A phenylalanine on a loop was the landmark of this site on V-type proton ATPase subunit F from Cordyceps militaris, beside strands rich in leucine and isoleucine. Every structure here was modeled, so read each effect on binding as a prediction, not a measurement.

The target: MASHADFKDRQFLAVIGDEDSVTGLLLAGIGHVTTGGDGQKNFLVVDNKTDTQAIESAFDRFTEERKDVGIVLINQHIADRIRHRLDTYTAAFPTVLEIPSKDHPYDPEKDSVLRRVRRLFGE

The starting 94-residue minibinder: GDDDDAEEIAEELLRQLKLQMDPLLRLLSAGADAEFVFSLALQVFEKFAEFAEKNSDDEEDLEEFLRKIMEIFEEFMRNMEAAAEARERRKRRR

A model of the two together, with the target as the first chain:
């Protein structure tokens, strides 16, 4: 039945981000995000010339068309450009996460969660 | 029964949550900042908890589900700690 196909293992990470963020994530954690057989890229590099429609199309591809993406990372400043689309996205999967850019460190609302991270470092 | 349907959905959510931890751990193991990876995990946890609250009217079932989510999060934290120690050992290797 089609409903079982909708629960594919969503193990891939996708990125919609500026050149620095995409490059850093590719080098740091995902290595080879391209699938040679499918020709599907799990990322979109956004620059000043990338229009909003291209960003929205990649978002729809990663969240709706592809059934194997579990997490979509998007720079916060890029997410702001498609805020309406993100506000209407209510599904638990895939999970859309906003990330800071290199020049915008995570602002410390320093809640109890960050204190747990410090404990992991032996604090 | 009706409880079977809610429990089946909850089990699928927990399975998907565990699957989402894998790419986060790969980022950490490859060298991503631990505080950054932790913030991503927290966002995932929060979205799952919000989804569960929105779709559950039974307080007892919600509390059990949140407990299971916390168990997955604690396992993730242990895996993060192990990965951080391995990275520290590599830095200290002479």
């Amino acid at each position: 039945m089609a409903s079982h196909a909708d629960f594919k293992d969503r193990q891939f990470l996708a990125v919609i981000g500026d050149e620095d963020s995409v490059t850093g994530l590719l080098l740091a954690g995902i290595g080879h995000v391209t699938t040679g057989g499918d020709g599907q890229k799990n990322f979109l590099v956004v620059d000043n010339k990338t229009d909003t429609q291209a960003i929205e199309s990649a978002f729809d591809r990663f969240t709706e068309e592809r059934k194997d993406v579990g997490i979509v990372l998007i720079n916060q400043h890029i997410a702001d450009r498609i805020r309406h689309r993100l506000d209407t996205y209510t599904a638990a999967f895939p999970t859309v996460l906003e990330i800071p850019s290199k020049d915008h460190p995570y602002d410390p609302e320093k809640d109890s969660v960050l204190r747990r991270v410090r404990r992991l470092f032996g604090e | 029964g009706d409880d079977d349907d809610a429990e089946e959905i909850a089990e699928e959510l927990l399975r998907q949550l565990k699957l989402q931890m894998d790419p986060l751990l790969r980022l950490l193991s490859a060298g991503a900042d631990a505080e950054f990876v932790f913030s991503l995990a927290l966002q995932v946890f929060e979205k799952f908890a919000e989804f569960a609250e929105k779709n559950s009217d039974d307080e007892e079932d919600l509390e059990e589900f949140l407990r299971k989510i916390m168990e997955i999060f604690e396992e993730f934290m242990r895996n993060m700690e192990a990965a951080a120690e391995a990275r520290e050992r590599r830095k200290r290797r002479r």

Binder helix 1 ran from that phenylalanine, target Phe93, past target Ile71 and Leu13, while helix 2 covered target Leu97. Each candidate was made from the best binder so far, the parent sequence, and all mutations were in the binder.

The first candidate changed arginine 15 to glutamine, lysine 47 to tyrosine and glutamate 81 to histidine. Arg15 had formed a salt bridge with target Asp9, Lys47 had lain against target Thr95 and Leu97, and Glu81 had no steady partner. Upon mutation, the complex was predicted to form far less readily. No reliable pose emerged, though losing the charge pair may have contributed.

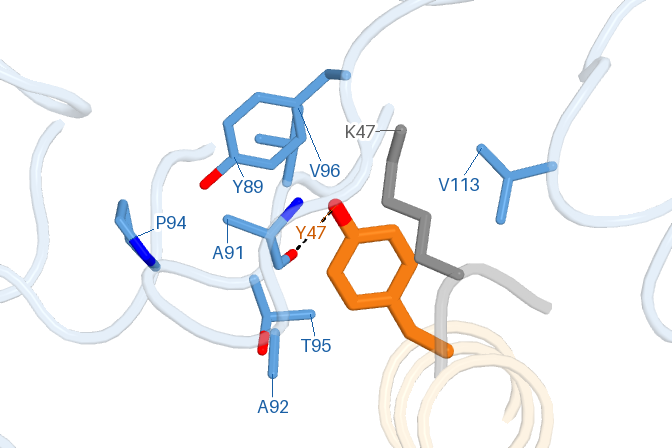
Lysine 47 to tyrosine near target Ala92 and Thr95, with the old side chain gray, the new one orange and target residues blue. Here and below, any dashes link polar atoms that lie close in one sampled model; the description keeps to bonds found in a majority of the models.

Next came leucine 17 to alanine and phenylalanine 36 to leucine. Only Phe36 had steady contacts, with target Ile99 and Pro100. With both in place, predicted engagement was worse than the parent's. The pose was uncertain, but two smaller side chains could have loosened the packing.

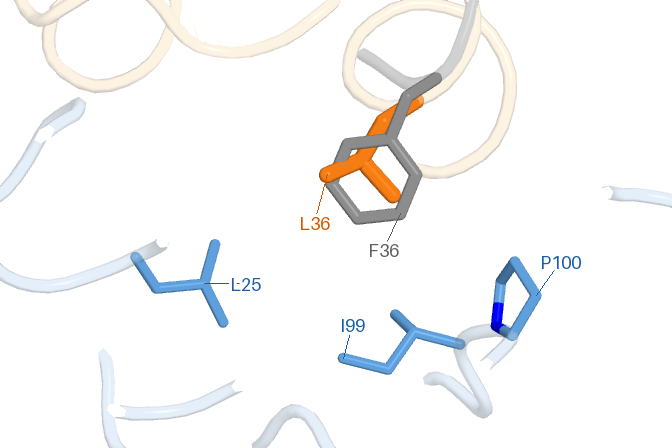
Phenylalanine 36 to leucine, overlaid on the parent's pose, near target Leu25, Ile99 and Pro100.

Glutamine 16 to tryptophan was paired with phenylalanine 48 to isoleucine. Gln16 had rested on target Phe93, and Phe48 had grazed target Ala92 and Thr95. According to the prediction, the pair made the binder worse at holding the target. Without a dependable pose, the cause stayed open.

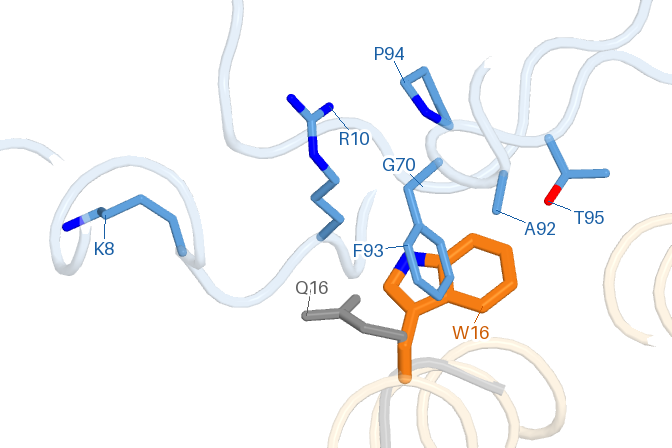
Glutamine 16 to tryptophan, overlaid on the parent's pose, near target Arg10 and Phe93.

Another candidate took leucine 17 to phenylalanine and proline 23 to isoleucine. Leu17 lacked a steady partner, while Pro23 had touched target Leu13. For this variant, expected binding was far stronger, and it became the parent sequence. Ile23 reached target Gln11, Leu13, Gly70 and Ile71, Phe17 stayed off the interface, and binder Gln43 lost a hydrogen bond to the backbone of target Glu98. Isoleucine probably filled the hydrophobic patch better while restoring the helical backbone hydrogen bond that proline cannot donate, although neither mutation was tested alone.

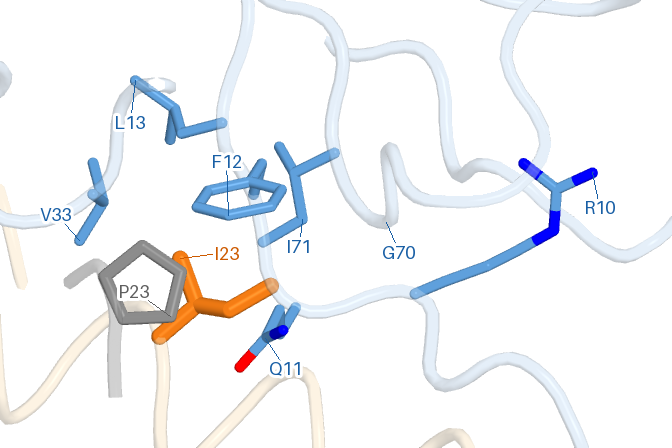
Proline 23 to isoleucine among target Gln11, Leu13, Gly70 and Ile71.

Then came glutamine 16 to histidine, glutamine 20 to arginine and phenylalanine 36 to serine. Gln16 had touched target Phe93, and Phe36 target Leu25 and Ile99. Gln20 had lain on target Ile71, hydrogen bonding to the target's Gly70 backbone and Thr95. The verdict was sharply diminished predicted affinity. No trustworthy pose resulted; perhaps arginine fitted that polar spot badly, or serine gave up too much hydrophobic surface.

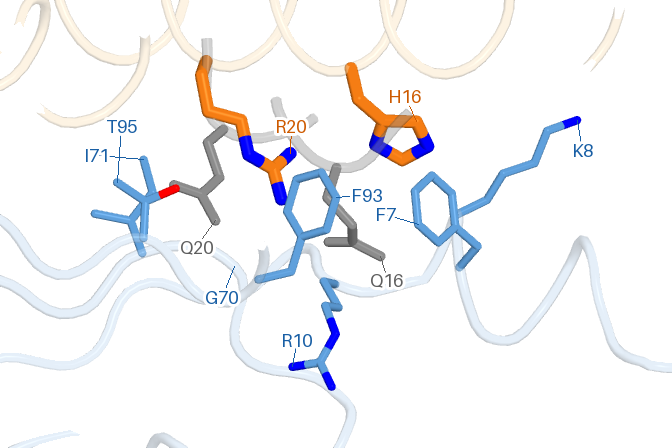
Glutamine 20 to arginine and glutamine 16 to histidine near target Gly70, Phe93 and Thr95.

Glutamine 16 to lysine, glutamine 43 to methionine and glutamate 81 to valine followed. The glutamines had touched target Phe93 and Leu97 respectively, and Glu81 nothing consistently. I'd call this set a heavy loser for predicted binding. Both contacts survived and Lys16 added target Phe7, but the pose shifted. Binder Arg15 and Leu19 left target Asp9, while binder Glu46 met target Leu114 and Asp111. Trading a salt bridge for neighboring negative charges plausibly hurt.

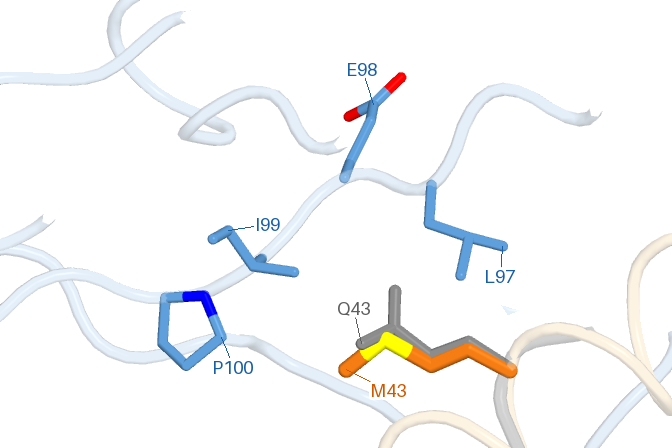
Glutamine 43 to methionine near target Leu97 and Glu98, with the parent overlaid on the new pose.

The next candidate combined leucine 19 to glutamate, arginine 26 to glutamine and lysine 47 to phenylalanine. On the target, Leu19 had touched Asp9, Arg26 had met Val33 and hydrogen bonded to the Gln11 backbone, and Lys47 had covered Thr95 and Leu97. Upon these changes, the modeled complex formed much less readily. Its geometry was unresolved, but glutamate beside target Asp9 could have been repelled.

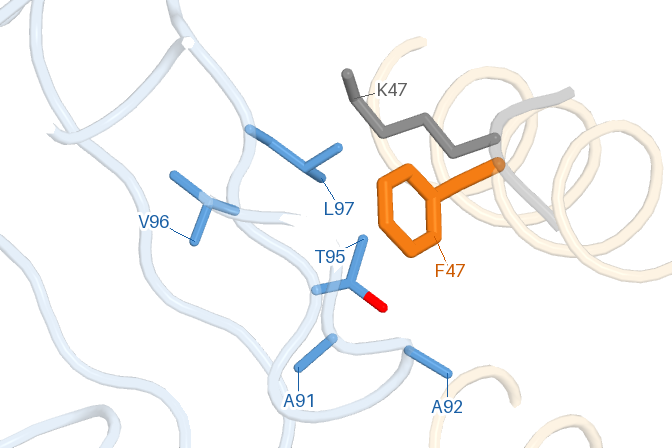
Lysine 47 to phenylalanine near target Ala92, Thr95 and Leu97.

Glutamine 20 to tyrosine came with glutamate 35 to tryptophan and lysine 47 to asparagine. Gln20 had bridged target Gly70 and Thr95, Lys47 had met target Thr95 and Leu97, and Glu35 had no lasting contact. With these in place, the target was engaged far worse in the prediction. No clear pose was found; tyrosine may have been too bulky for that bridge.

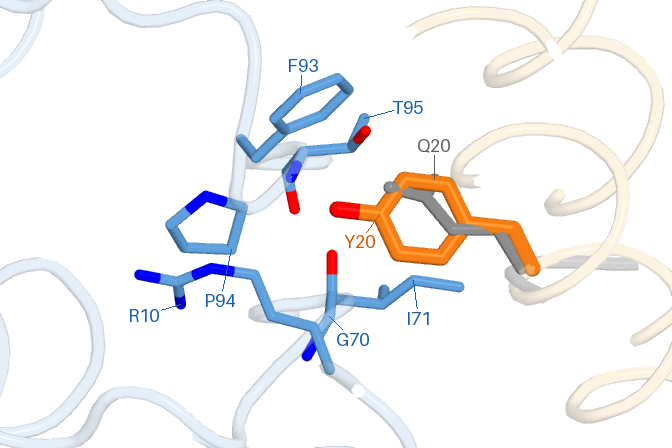
Glutamine 20 to tyrosine, overlaid on the parent's pose, near target Gly70, Ile71 and Thr95.

Another set was glutamate 12 to phenylalanine, glutamine 20 to histidine and methionine 80 to phenylalanine. Glu12 had brushed target Phe93, Gln20 had made the same bridge, and Met80 had sat off the interface. According to the prediction, this binder held the target far worse. Its placement was unreliable, but histidine possibly failed to reproduce the amide's hydrogen bonds.

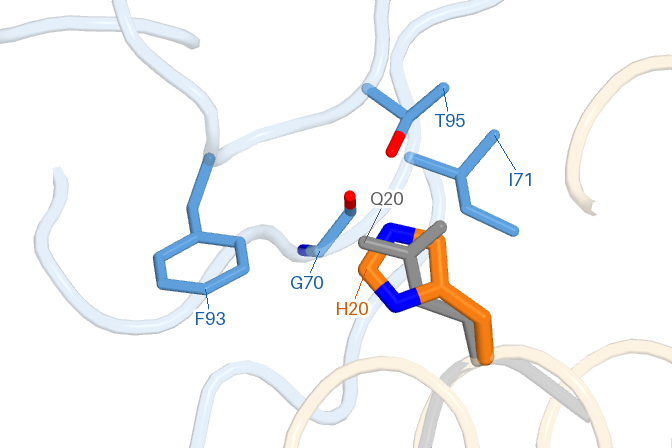
Glutamine 20 to histidine, overlaid on the parent's pose, near target Gly70 and Thr95.

Glutamine 16 to tryptophan returned, alongside glutamate 35 to tyrosine and glutamate 81 to isoleucine. Only Gln16 had a steady partner, target Phe93. For this variant, binding was expected to be much weaker than the parent's. There was no convincing pose. Tryptophan 16 had now featured in two losses, which suggested crowding without proving it.

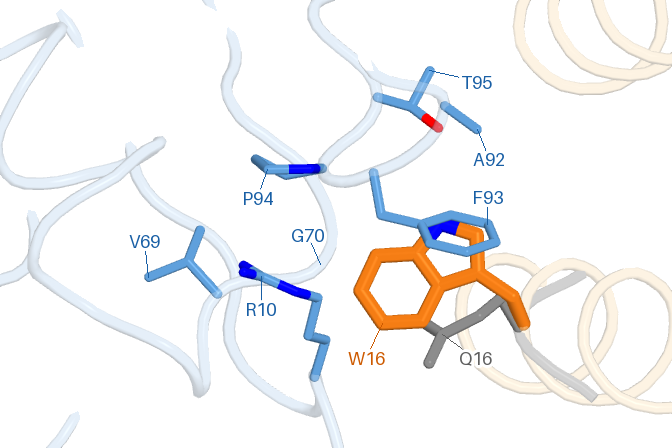
Glutamine 16 to tryptophan, overlaid on the parent's pose, near target Gly70 and Phe93.

Next were glutamine 20 to asparagine, serine 39 to phenylalanine and glutamate 46 to leucine. Gln20 had linked target Gly70 and Thr95, Ser39 had skimmed target Tyr106, and Glu46 had no regular contact. The verdict was improved predicted affinity, and this became the parent sequence. Asn20 kept both hydrogen bonds and the contact with target Ile71, Phe39 only grazed target Glu98 and Ile99, and Leu46 found no steady partner. Keeping an amide likely preserved the bridge, but the contacts did not explain the gain.

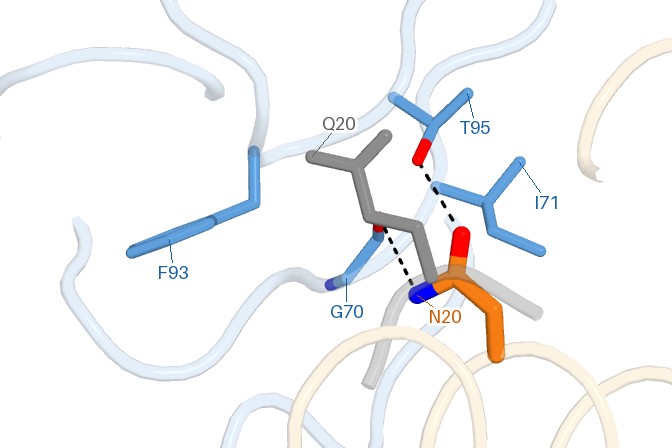
Glutamine 20 to asparagine beside target Gly70, Ile71 and Thr95.

Asparagine 20 to leucine was then joined by leucine 40 to glutamate and glutamine 43 to tyrosine. Asn20 had held the bridge, Leu40 had sat against target Leu73 and Leu97, and Gln43 against target Leu97. I'd call the trio a big loser for computed binding. The pose was doubtful, but leucine's side chain cannot hydrogen bond, and burying glutamate among leucines was probably costly.

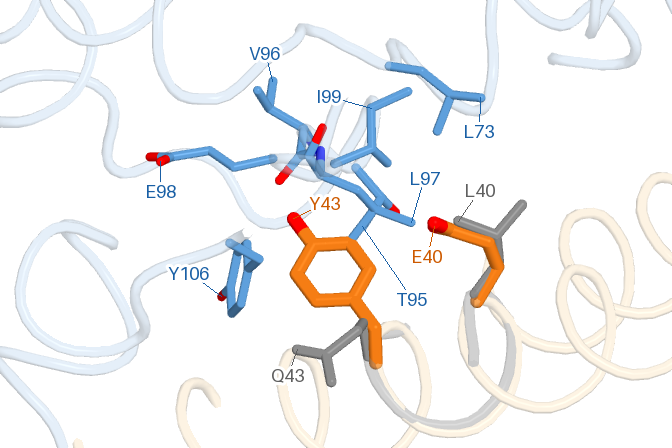
Glutamine 43 to tyrosine and leucine 40 to glutamate, overlaid on the parent's pose, near target Leu73 and Leu97.

Arginine 26 to valine, phenylalanine 48 to lysine and phenylalanine 51 to tyrosine came together. On the target, Arg26 had bonded to the Gln11 backbone, Phe48 had brushed Ala92 and Thr95, and Phe51 had rested on Ala92. Upon mutation, the complex was predicted to form far less readily. Yet Val26 touched target Val33, Tyr51 kept target Ala92, and Lys48 hydrogen bonded to the target's Ala92 backbone and Thr95. Those bonds perhaps could not repay partly burying a charge and losing the arginine's bond.

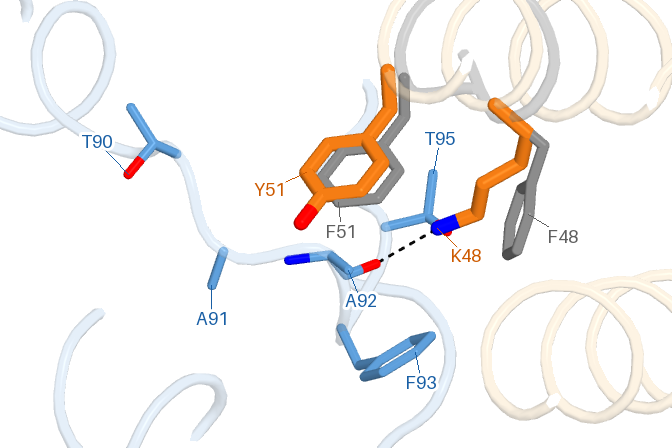
Phenylalanine 51 to tyrosine and phenylalanine 48 to lysine near target Ala92, Phe93 and Thr95.

Leucine 19 to valine accompanied lysine 47 to histidine. Leu19 had touched target Asp9, and Lys47 target Thr95 and Leu97. With both in place, modeled engagement was about as good as that of the parent, which was kept. Val19 merely skimmed target Arg10 and Gln11, while His47 lay against target Ala92 and Thr95, hydrogen bonding to the alanine's backbone. Gains and losses may have canceled.

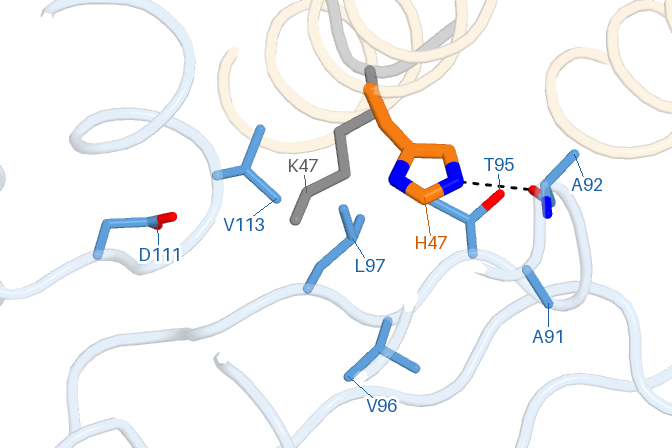
Lysine 47 to histidine near target Ala92, Thr95 and Leu97.

Glutamate 8 to alanine was paired with alanine 30 to glycine. Only Ala30 had a steady contact, target Gly29. According to the prediction, the binder was hardly better or worse at holding the target, so the parent stayed. Gly30 grazed target Leu27 and Ala28, and the binder's own Leu27 gained target Leu25. This edge of the site seemed tolerant.

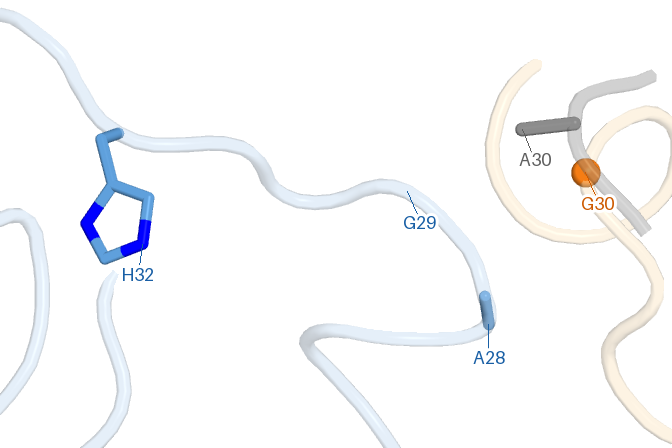
Alanine 30 to glycine near target Ala28, Gly29 and His32.

Phenylalanine 45 to leucine was combined with lysine 47 to histidine. Phe45 had no lasting partner, and Lys47 had covered target Thr95 and Leu97. For this variant, expected binding was roughly on par with the parent's, and neither mutation was kept. Leu45 reached target Phe121 and His47 again bonded to the target's Ala92 backbone, but binder Leu27 lost target Ile30, apparently an even trade.

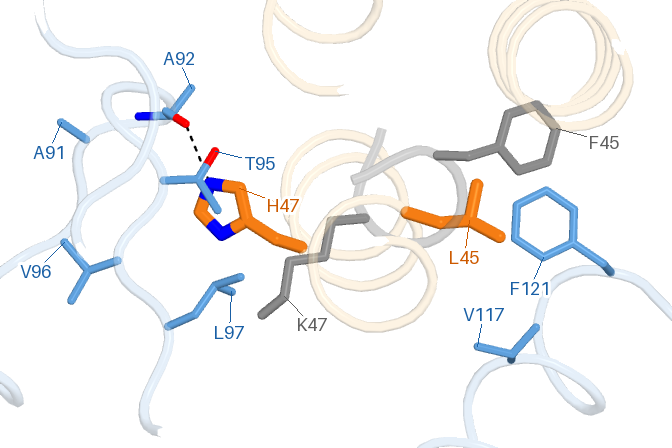
Lysine 47 to histidine and phenylalanine 45 to leucine near target Ala92, Thr95 and Phe121.

The best design overall, predicted to bind far better than the start and with a confidently modeled interface, was: GDDDDAEEIAEELLRQFKLNMDILLRLLSAGADAEFVFFLALQVFLKFAEFAEKNSDDEEDLEEFLRKIMEIFEEFMRNMEAAAEARERRKRRR

It carried leucine 17 to phenylalanine, glutamine 20 to asparagine, proline 23 to isoleucine, serine 39 to phenylalanine and glutamate 46 to leucine.

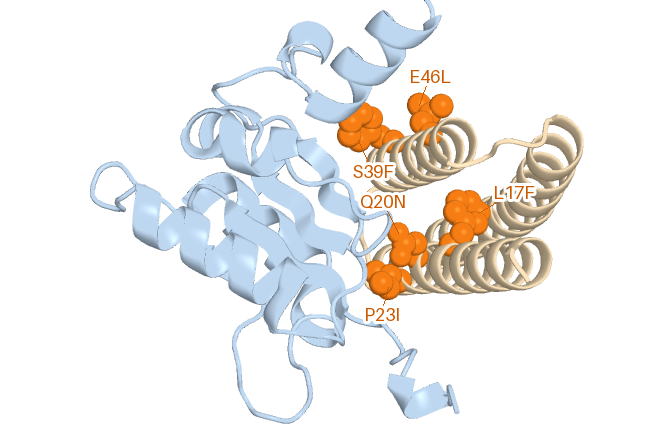
The final complex, with the target pale blue, the binder pale orange and side chains differing from the start as orange spheres.

The predictions favored a hydrophobic binder face around a polar anchor: asparagine or glutamine at position 20, bridging the target's Gly70 backbone and Thr95. Aliphatic side chains at binder positions 23, 24 and 27 covered target Leu13 and Ile71, those at 40 and 44 covered target Leu73 and Leu97, and binder Phe36 met target Ile99. Binder Glu12, Leu13 and Gln16 surrounded target Phe93, while binder Arg15 and Arg26 held the target's Asp9 and Gln11 backbone. Binder position 47 accepted lysine or histidine.

Because mutations always came in groups, the warnings are inferences. The predictions favored avoiding proline at binder position 23, non-amide side chains at 20, tryptophan at 16, charges at 40 or 48, and acidic residues facing target Asp9 or Asp111.